The target is a DUF5675 domain-containing protein.

Target sequence: MELVLDRNPTVNECTIGGLFVDGVFECFTLEDAIRETKIAGRTAIPPGRYRITLENSPRFGPDTITINGVPGFTGVRMHAGNDIDDTEGCPLVGAQVVGQRIVGGTSRPALHALKTKVIGAIRSRGESCWITVNNPD

Starting nanobody (both chains are numbered sequentially): QVKLQESGGGLVQPGGSLRLSCASSVPLFSIISMGWYRQAPGKQRELVAGIFRNGFTQYADSVKGRFTISRDDAKNTVFLQMNSLTTEDTAVYYCNARQITRRQVEKYWGQGTQVTVSS

All structures and binding effects here are computed, not measured.

## Mutant 1: positions 102 and 103

Problem: What happens with aspartate in place of Arg102 and glycine in place of Arg103, in the nanobody's CDR3 loop?

Solution: The pair is predicted to weaken binding, and the mutant cannot be placed reliably. Arg102 forms a salt bridge with the target's Asp22, and Arg103 with its Glu2. Removing both positive charges and adding a negative one probably suits this acidic patch poorly. The starting nanobody remains the working design.

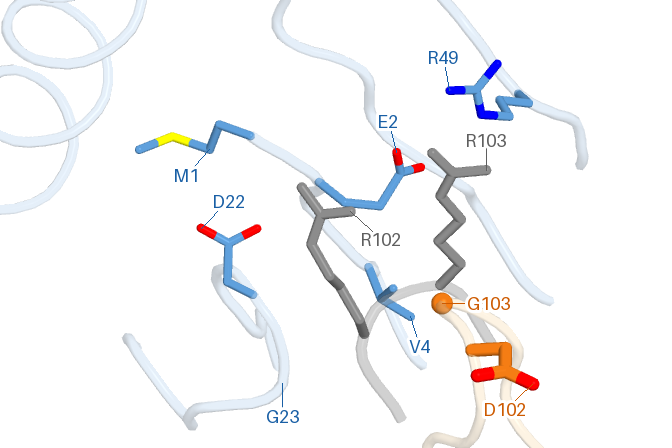
Asp102 and Gly103 near the target's Glu2, Asp22 and Arg49, with old side chains gray, new ones orange and target residues blue. These views use one predicted model apiece and draw its polar contacts as dashes; only those that persist from model to model count as bonds in the text.

## Mutant 2: positions 98 and 101

Problem: How does CDR3 take phenylalanine in place of Arg98 and serine in place of Thr101?

Solution: Predicted binding is reduced, with no dependable pose. Arg98 pairs with the target's Asp6 and hydrogen bonds to its Asn8 and Arg7 backbone, which a phenyl ring cannot do. Thr101 only grazes the target, so losing the arginine is the likelier cause.

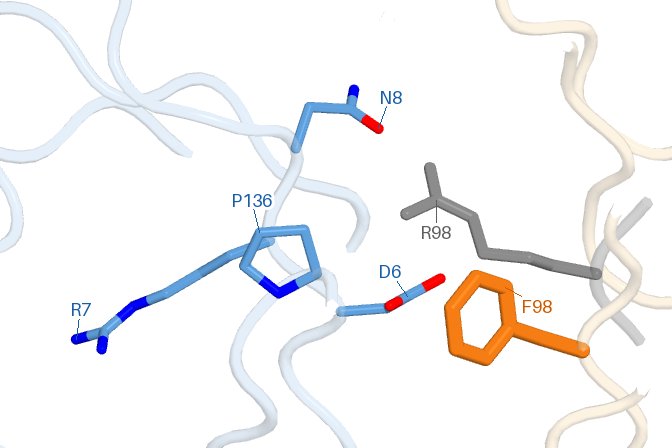
Phenylalanine in place of Arg98, near the target's Asp6, Arg7 and Asn8.

## Mutant 3: positions 56 and 100

Problem: What about tyrosine in place of Phe56 in CDR2, with glutamate in place of Ile100 in CDR3?

Solution: This mutant is predicted to bind worse, and its placement is uncertain. Phe56 rests against the target's Ile16, Phe28 and Val97, and Ile100 against its Val4, Asp6 and Phe20. Both substitutions bring polarity to mostly greasy surfaces, and glutamate may also repel Asp6.

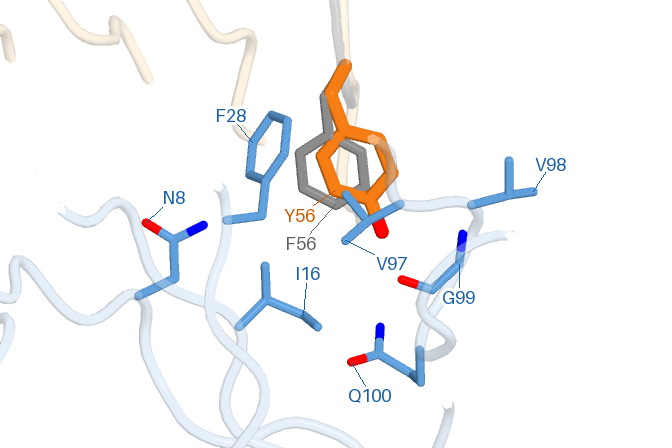
Tyr56, laid onto the earlier pose, near the target's Ile16, Phe28 and Val97.

## Mutant 4: position 52

Problem: What does lysine in place of Phe52 do in CDR2?

Solution: It is predicted to destabilize the complex, and no convincing pose emerges. Phe52 lies against the target's Asn8 and Phe28, and a flexible, charged chain is probably a poor stand-in for its flat ring.

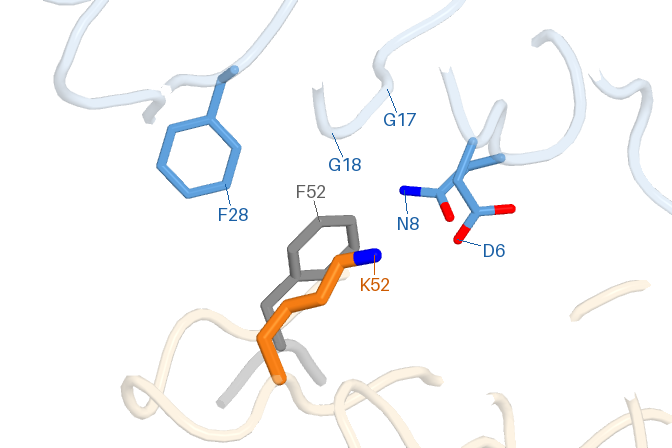
Lysine in place of Phe52, near the target's Asn8 and Phe28.

## Mutant 5: position 52 again

Problem: And tyrosine in place of Phe52?

Solution: Tyrosine is predicted to strengthen binding. It still touches the target's Asn8 and now hydrogen bonds to it, as well as to the backbone of Asp6 and Gly18. Keeping a ring while adding a hydroxyl appears to outweigh two lost contacts, its own with the target's Phe28 and Ile100's with Asp6. Tyr52 joins the working design.

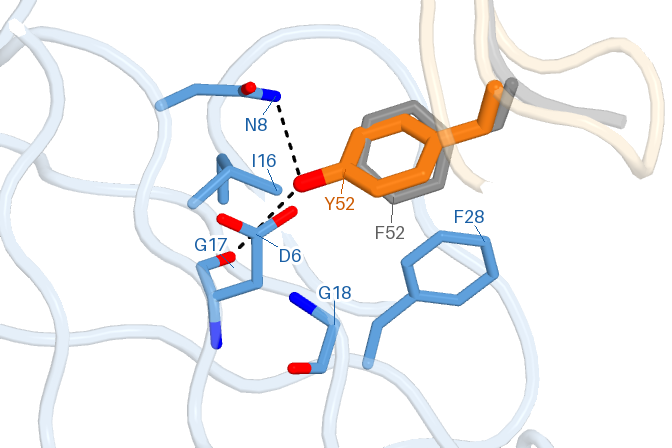
Tyrosine in place of Phe52, near the target's Asp6, Asn8 and Gly18.

## Mutant 6: position 107

Problem: What follows from asparagine in place of Lys107 in CDR3?

Solution: The substitution is predicted to diminish binding, leaving the pose in doubt. In this design, Lys107 forms a salt bridge with the target's terminal Asp137 and hydrogen bonds to its Asn135 backbone. Asparagine is shorter and neutral, so it cannot keep the charge pairing. Lysine stays.

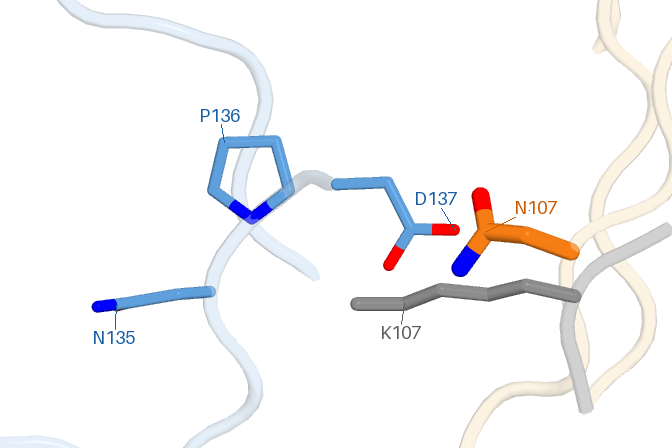
Asparagine in place of Lys107, beside the target's Asn135, Pro136 and Asp137.

## Mutant 7: positions 32 and 103

Problem: How do leucine in place of Ile32 in CDR1 and glycine in place of Arg103 fare?

Solution: Predicted binding is sharply reduced, with no trustworthy pose. Ile32 touches the target's Asp6 and Phe20, where leucine's different branching may fit less well. Glycine gives up Arg103's salt bridge to the target's Glu2 and loosens the loop. Either could be responsible.

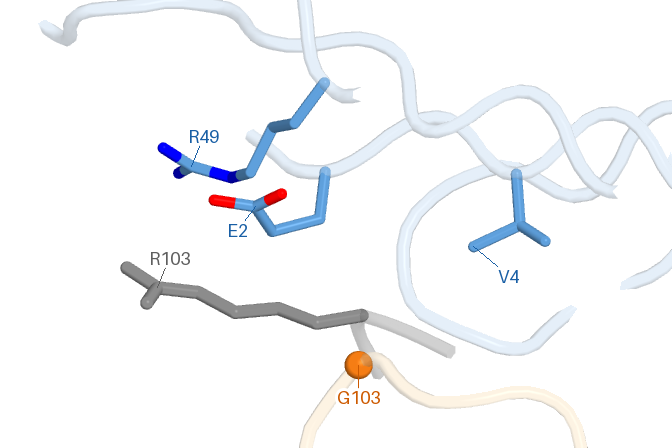
Glycine in place of Arg103, near the target's Glu2, Val4 and Arg49.

## Mutant 8: positions 100 and 107

Problem: What if CDR3 has methionine in place of Ile100 and leucine in place of Lys107?

Solution: The mutant is predicted to bind far worse and cannot be positioned with confidence. Leucine forfeits the salt bridge to the target's Asp137. Methionine remains hydrophobic but may sit less snugly against the target's Val4 and Phe20. Their effects cannot be separated.

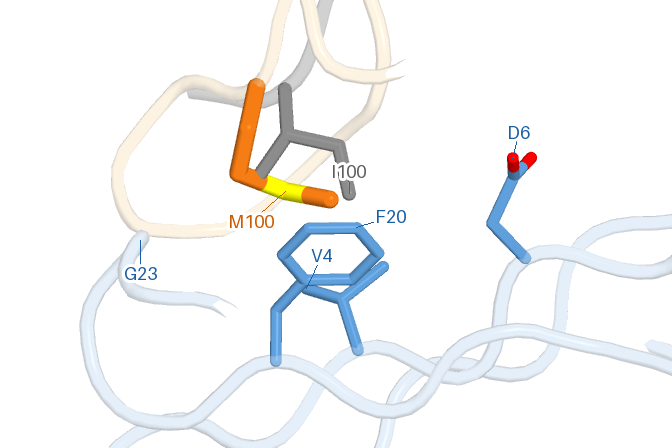
Methionine in place of Ile100, near the target's Val4 and Phe20.

## Mutant 9: positions 53 and 100

Problem: What comes of asparagine in place of Arg53 in CDR2, with leucine in place of Ile100?

Solution: Together they are predicted to boost binding greatly. Arg53 has no lasting contact, whereas Asn53 hydrogen bonds to the target's backbone at Gly23 and Phe25, and neighboring Asn54 also bonds to that Phe25 backbone. Leu100 keeps the target's Val4 but leaves Phe20, while Arg102 loses its salt bridge. The new hydrogen bonds plausibly drive the gain, though neither substitution is tested alone. Both are carried forward.

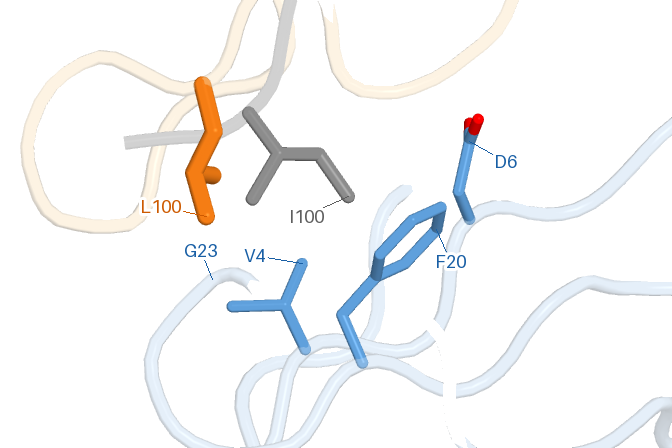
Leucine in place of Ile100, near the target's Val4 and Phe20.

## Mutant 10: positions 58 and 107

Problem: How does the working design respond to methionine in place of Gln58 in CDR2 and asparagine in place of Lys107?

Solution: Predicted binding is improved. Met58 lets go of the target's Val97 but stays against Phe28, a natural partner for a nonpolar chain. Lys107 by now only brushes the target, which may explain why asparagine is tolerated this time: there is no salt bridge to lose. Asn107 touches the target's Asp137, and the nanobody's framework Trp109 gains a hydrogen bond to it. Both substitutions stay.

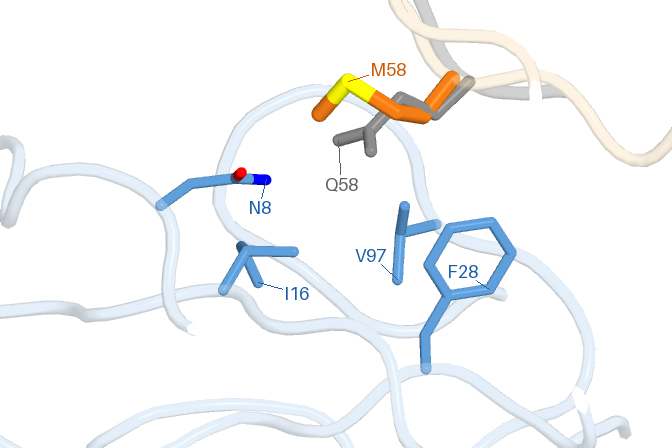
Methionine in place of Gln58, near the target's Phe28 and Val97.

## Mutant 11: positions 56 and 103

Problem: What about aspartate in place of Phe56 and glycine in place of Arg103?

Solution: They are predicted to weaken binding severely, and the pose is unresolved. Phe56 now leans on the target's Phe25, an unlikely partner for a carboxylate. Glycine removes the side chain that lies along the target's Glu2, Arg49 and Thr132. Both losses may count.

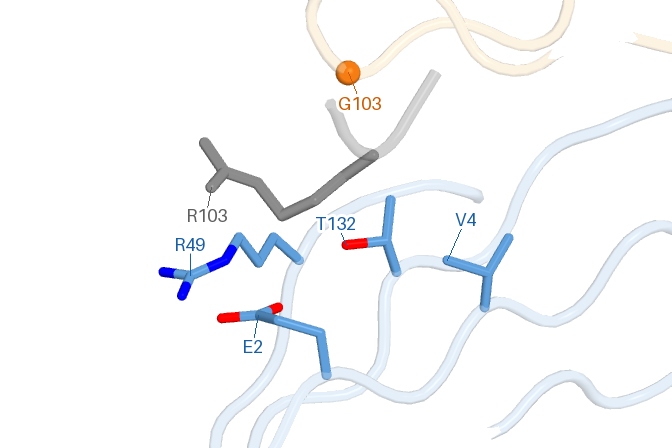
Gly103, laid onto the earlier pose, near the target's Glu2, Arg49 and Thr132.

## Mutant 12: positions 98 and 104

Problem: What do threonine in place of Arg98 and proline in place of Gln104 do in CDR3?

Solution: The pair is predicted to destabilize the complex greatly. The nanobody adopts a different pose, with Thr98 against the target's Phe28 and Pro104 against its Val11. Gln104 contributes little contact, but Arg98's links to the target's Asp6 and Asn8 disappear. That suggests a lost anchor, although proline may also reshape the loop.

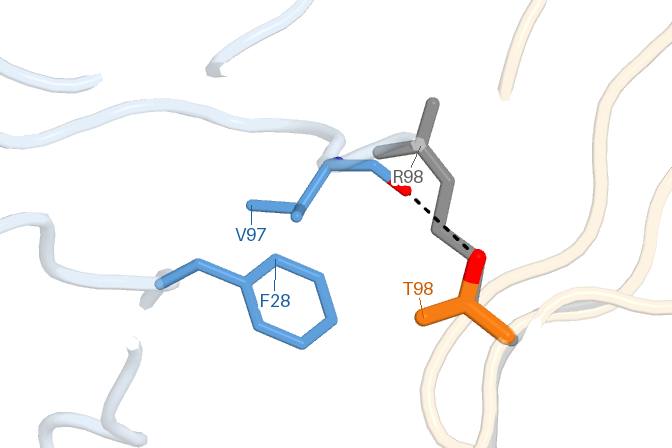
Threonine in place of Arg98 near the target's Phe28 and Val97, with the old binder laid onto the new pose.

## Mutant 13: positions 32 and 56

Problem: What happens with tryptophan in place of both Ile32 and Phe56?

Solution: This mutant is predicted to bind much worse, without a reliable pose. Ile32 meets the target's Phe20, and Phe56 its Phe25. Tryptophan suits aromatic partners in principle, but may be too bulky at one or both sites.

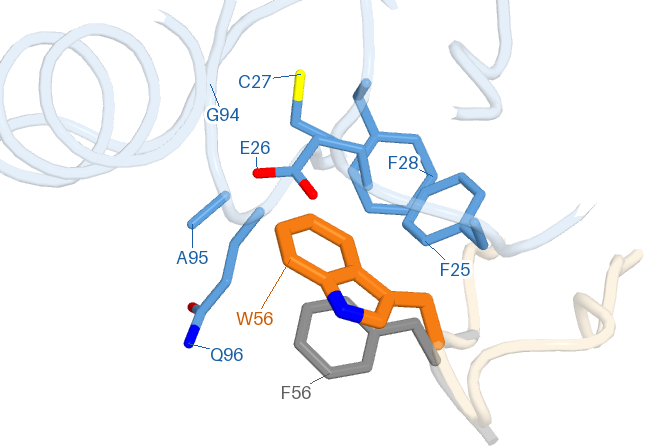
Trp56, laid onto the earlier pose, near the target's Phe25 and Phe28.

## Mutant 14: positions 53 and 54

Problem: How does CDR2 take arginine in place of Asn53 and glycine in place of Asn54?

Solution: These substitutions are predicted to diminish binding. Arg53 keeps the hydrogen bond to the target's Gly23 backbone but loses the one to Phe25, and Gly54 gives up Asn54's contact with Phe25. This looser hold seems to outweigh small contact gains by Tyr52 and Met58. Neither substitution is kept.

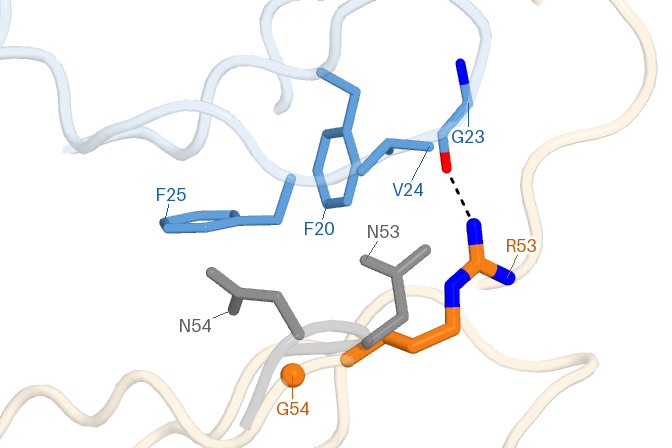
Arg53 and Gly54 near the target's Gly23, Val24 and Phe25.

## Mutant 15: positions 33 and 54

Problem: What follows from phenylalanine in place of Ser33 in CDR1 and lysine in place of Asn54?

Solution: The combination is predicted to stabilize the complex. Phe33, like serine, only skims the target. Lys54 lies against the target's Val24 instead of Phe25, probably using its hydrocarbon stem. Tyr52 gains a hydrogen bond to the target's Asn8 and contact with Gly18, while Met58 moves from the target's Phe28 to Ile16. The benefit may therefore be indirect. Both enter the working design.

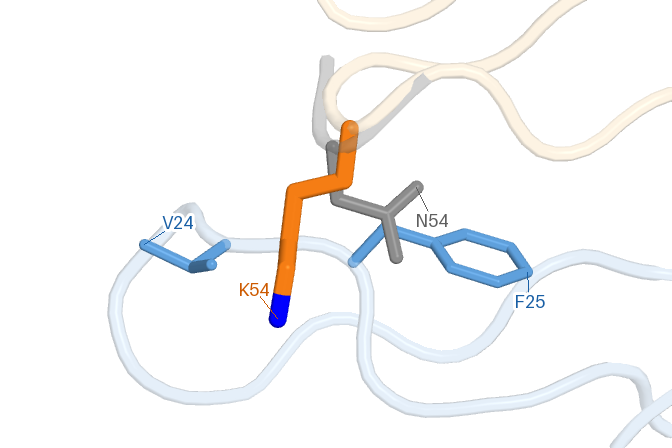
Lysine in place of Asn54, beside the target's Val24 and Phe25.

## Mutant 16: positions 33 and 57

Problem: What about lysine in place of Phe33, with leucine in place of Thr57 in CDR2?

Solution: Predicted binding is reduced. Lys33 hydrogen bonds to the target's Asn8, but Arg98 loses its own bond there and picks up the target's Asn135 and Pro136, suggesting the two positive side chains compete. Trp109 also loses its bond to the target's Asp137. Position 57 hardly reaches the target in either form. The working design stands.

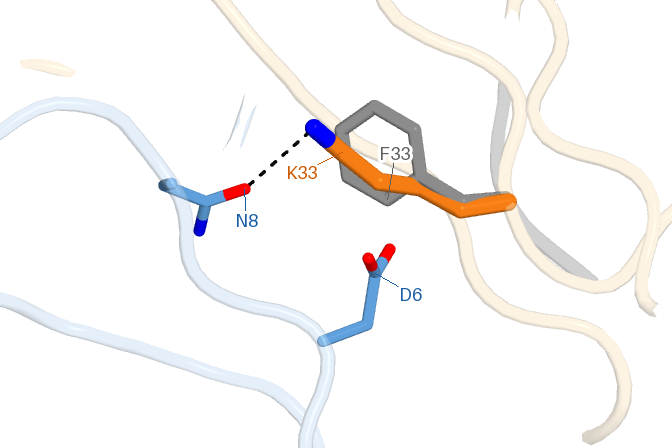
Lysine in place of Phe33, near the target's Asp6 and Asn8.

## What the predictions favor

The best design is mutant 15, carrying Phe33, Tyr52, Asn53, Lys54, Met58, Leu100 and Asn107. It is predicted to bind far better than the starting nanobody, with a confidently modelled interface.

Final sequence: QVKLQESGGGLVQPGGSLRLSCASSVPLFSIIFMGWYRQAPGKQRELVAGIYNKGFTMYADSVKGRFTISRDDAKNTVFLQMNSLTTEDTAVYYCNARQLTRRQVENYWGQGTQVTVSS

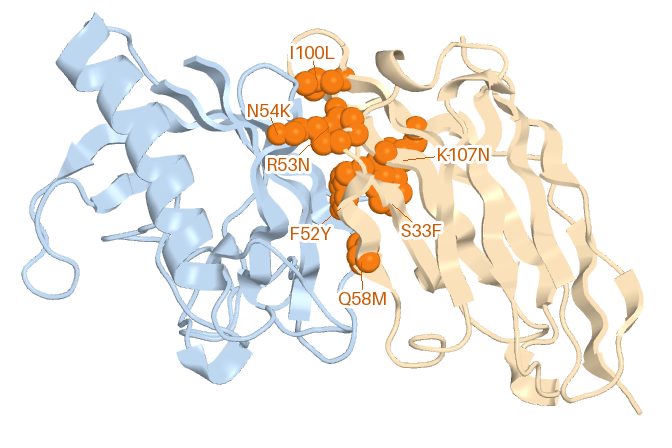
The final complex, with the target pale blue, the nanobody pale orange and side chains that differ from the start as orange spheres.

The predictions favor two arginines in CDR3: Arg98 for the target's Asp6 and Asn8, and Arg103 for its Glu2. In CDR2 they favor tyrosine at 52, the only gain traced to a single substitution, which hydrogen bonds to the target's Asn8 and lies among its phenylalanines. Beside it, asparagine at 53 suits the target's exposed backbone.

Moderately sized hydrophobic side chains cover the rest: Ile32 on the target's Phe20, Phe56 on Phe25 and Phe28, Met58 on Ile16, and Leu100 on Val4. Position 107 appears to need lysine only while it can pair with the target's Asp137.

The predictions argue against lysine at 52. Less firmly, since these substitutions come in pairs, they disfavor removing Arg98 or Arg103, acids at 56 or 100, tryptophan at 32 or 56, and lysine at 33.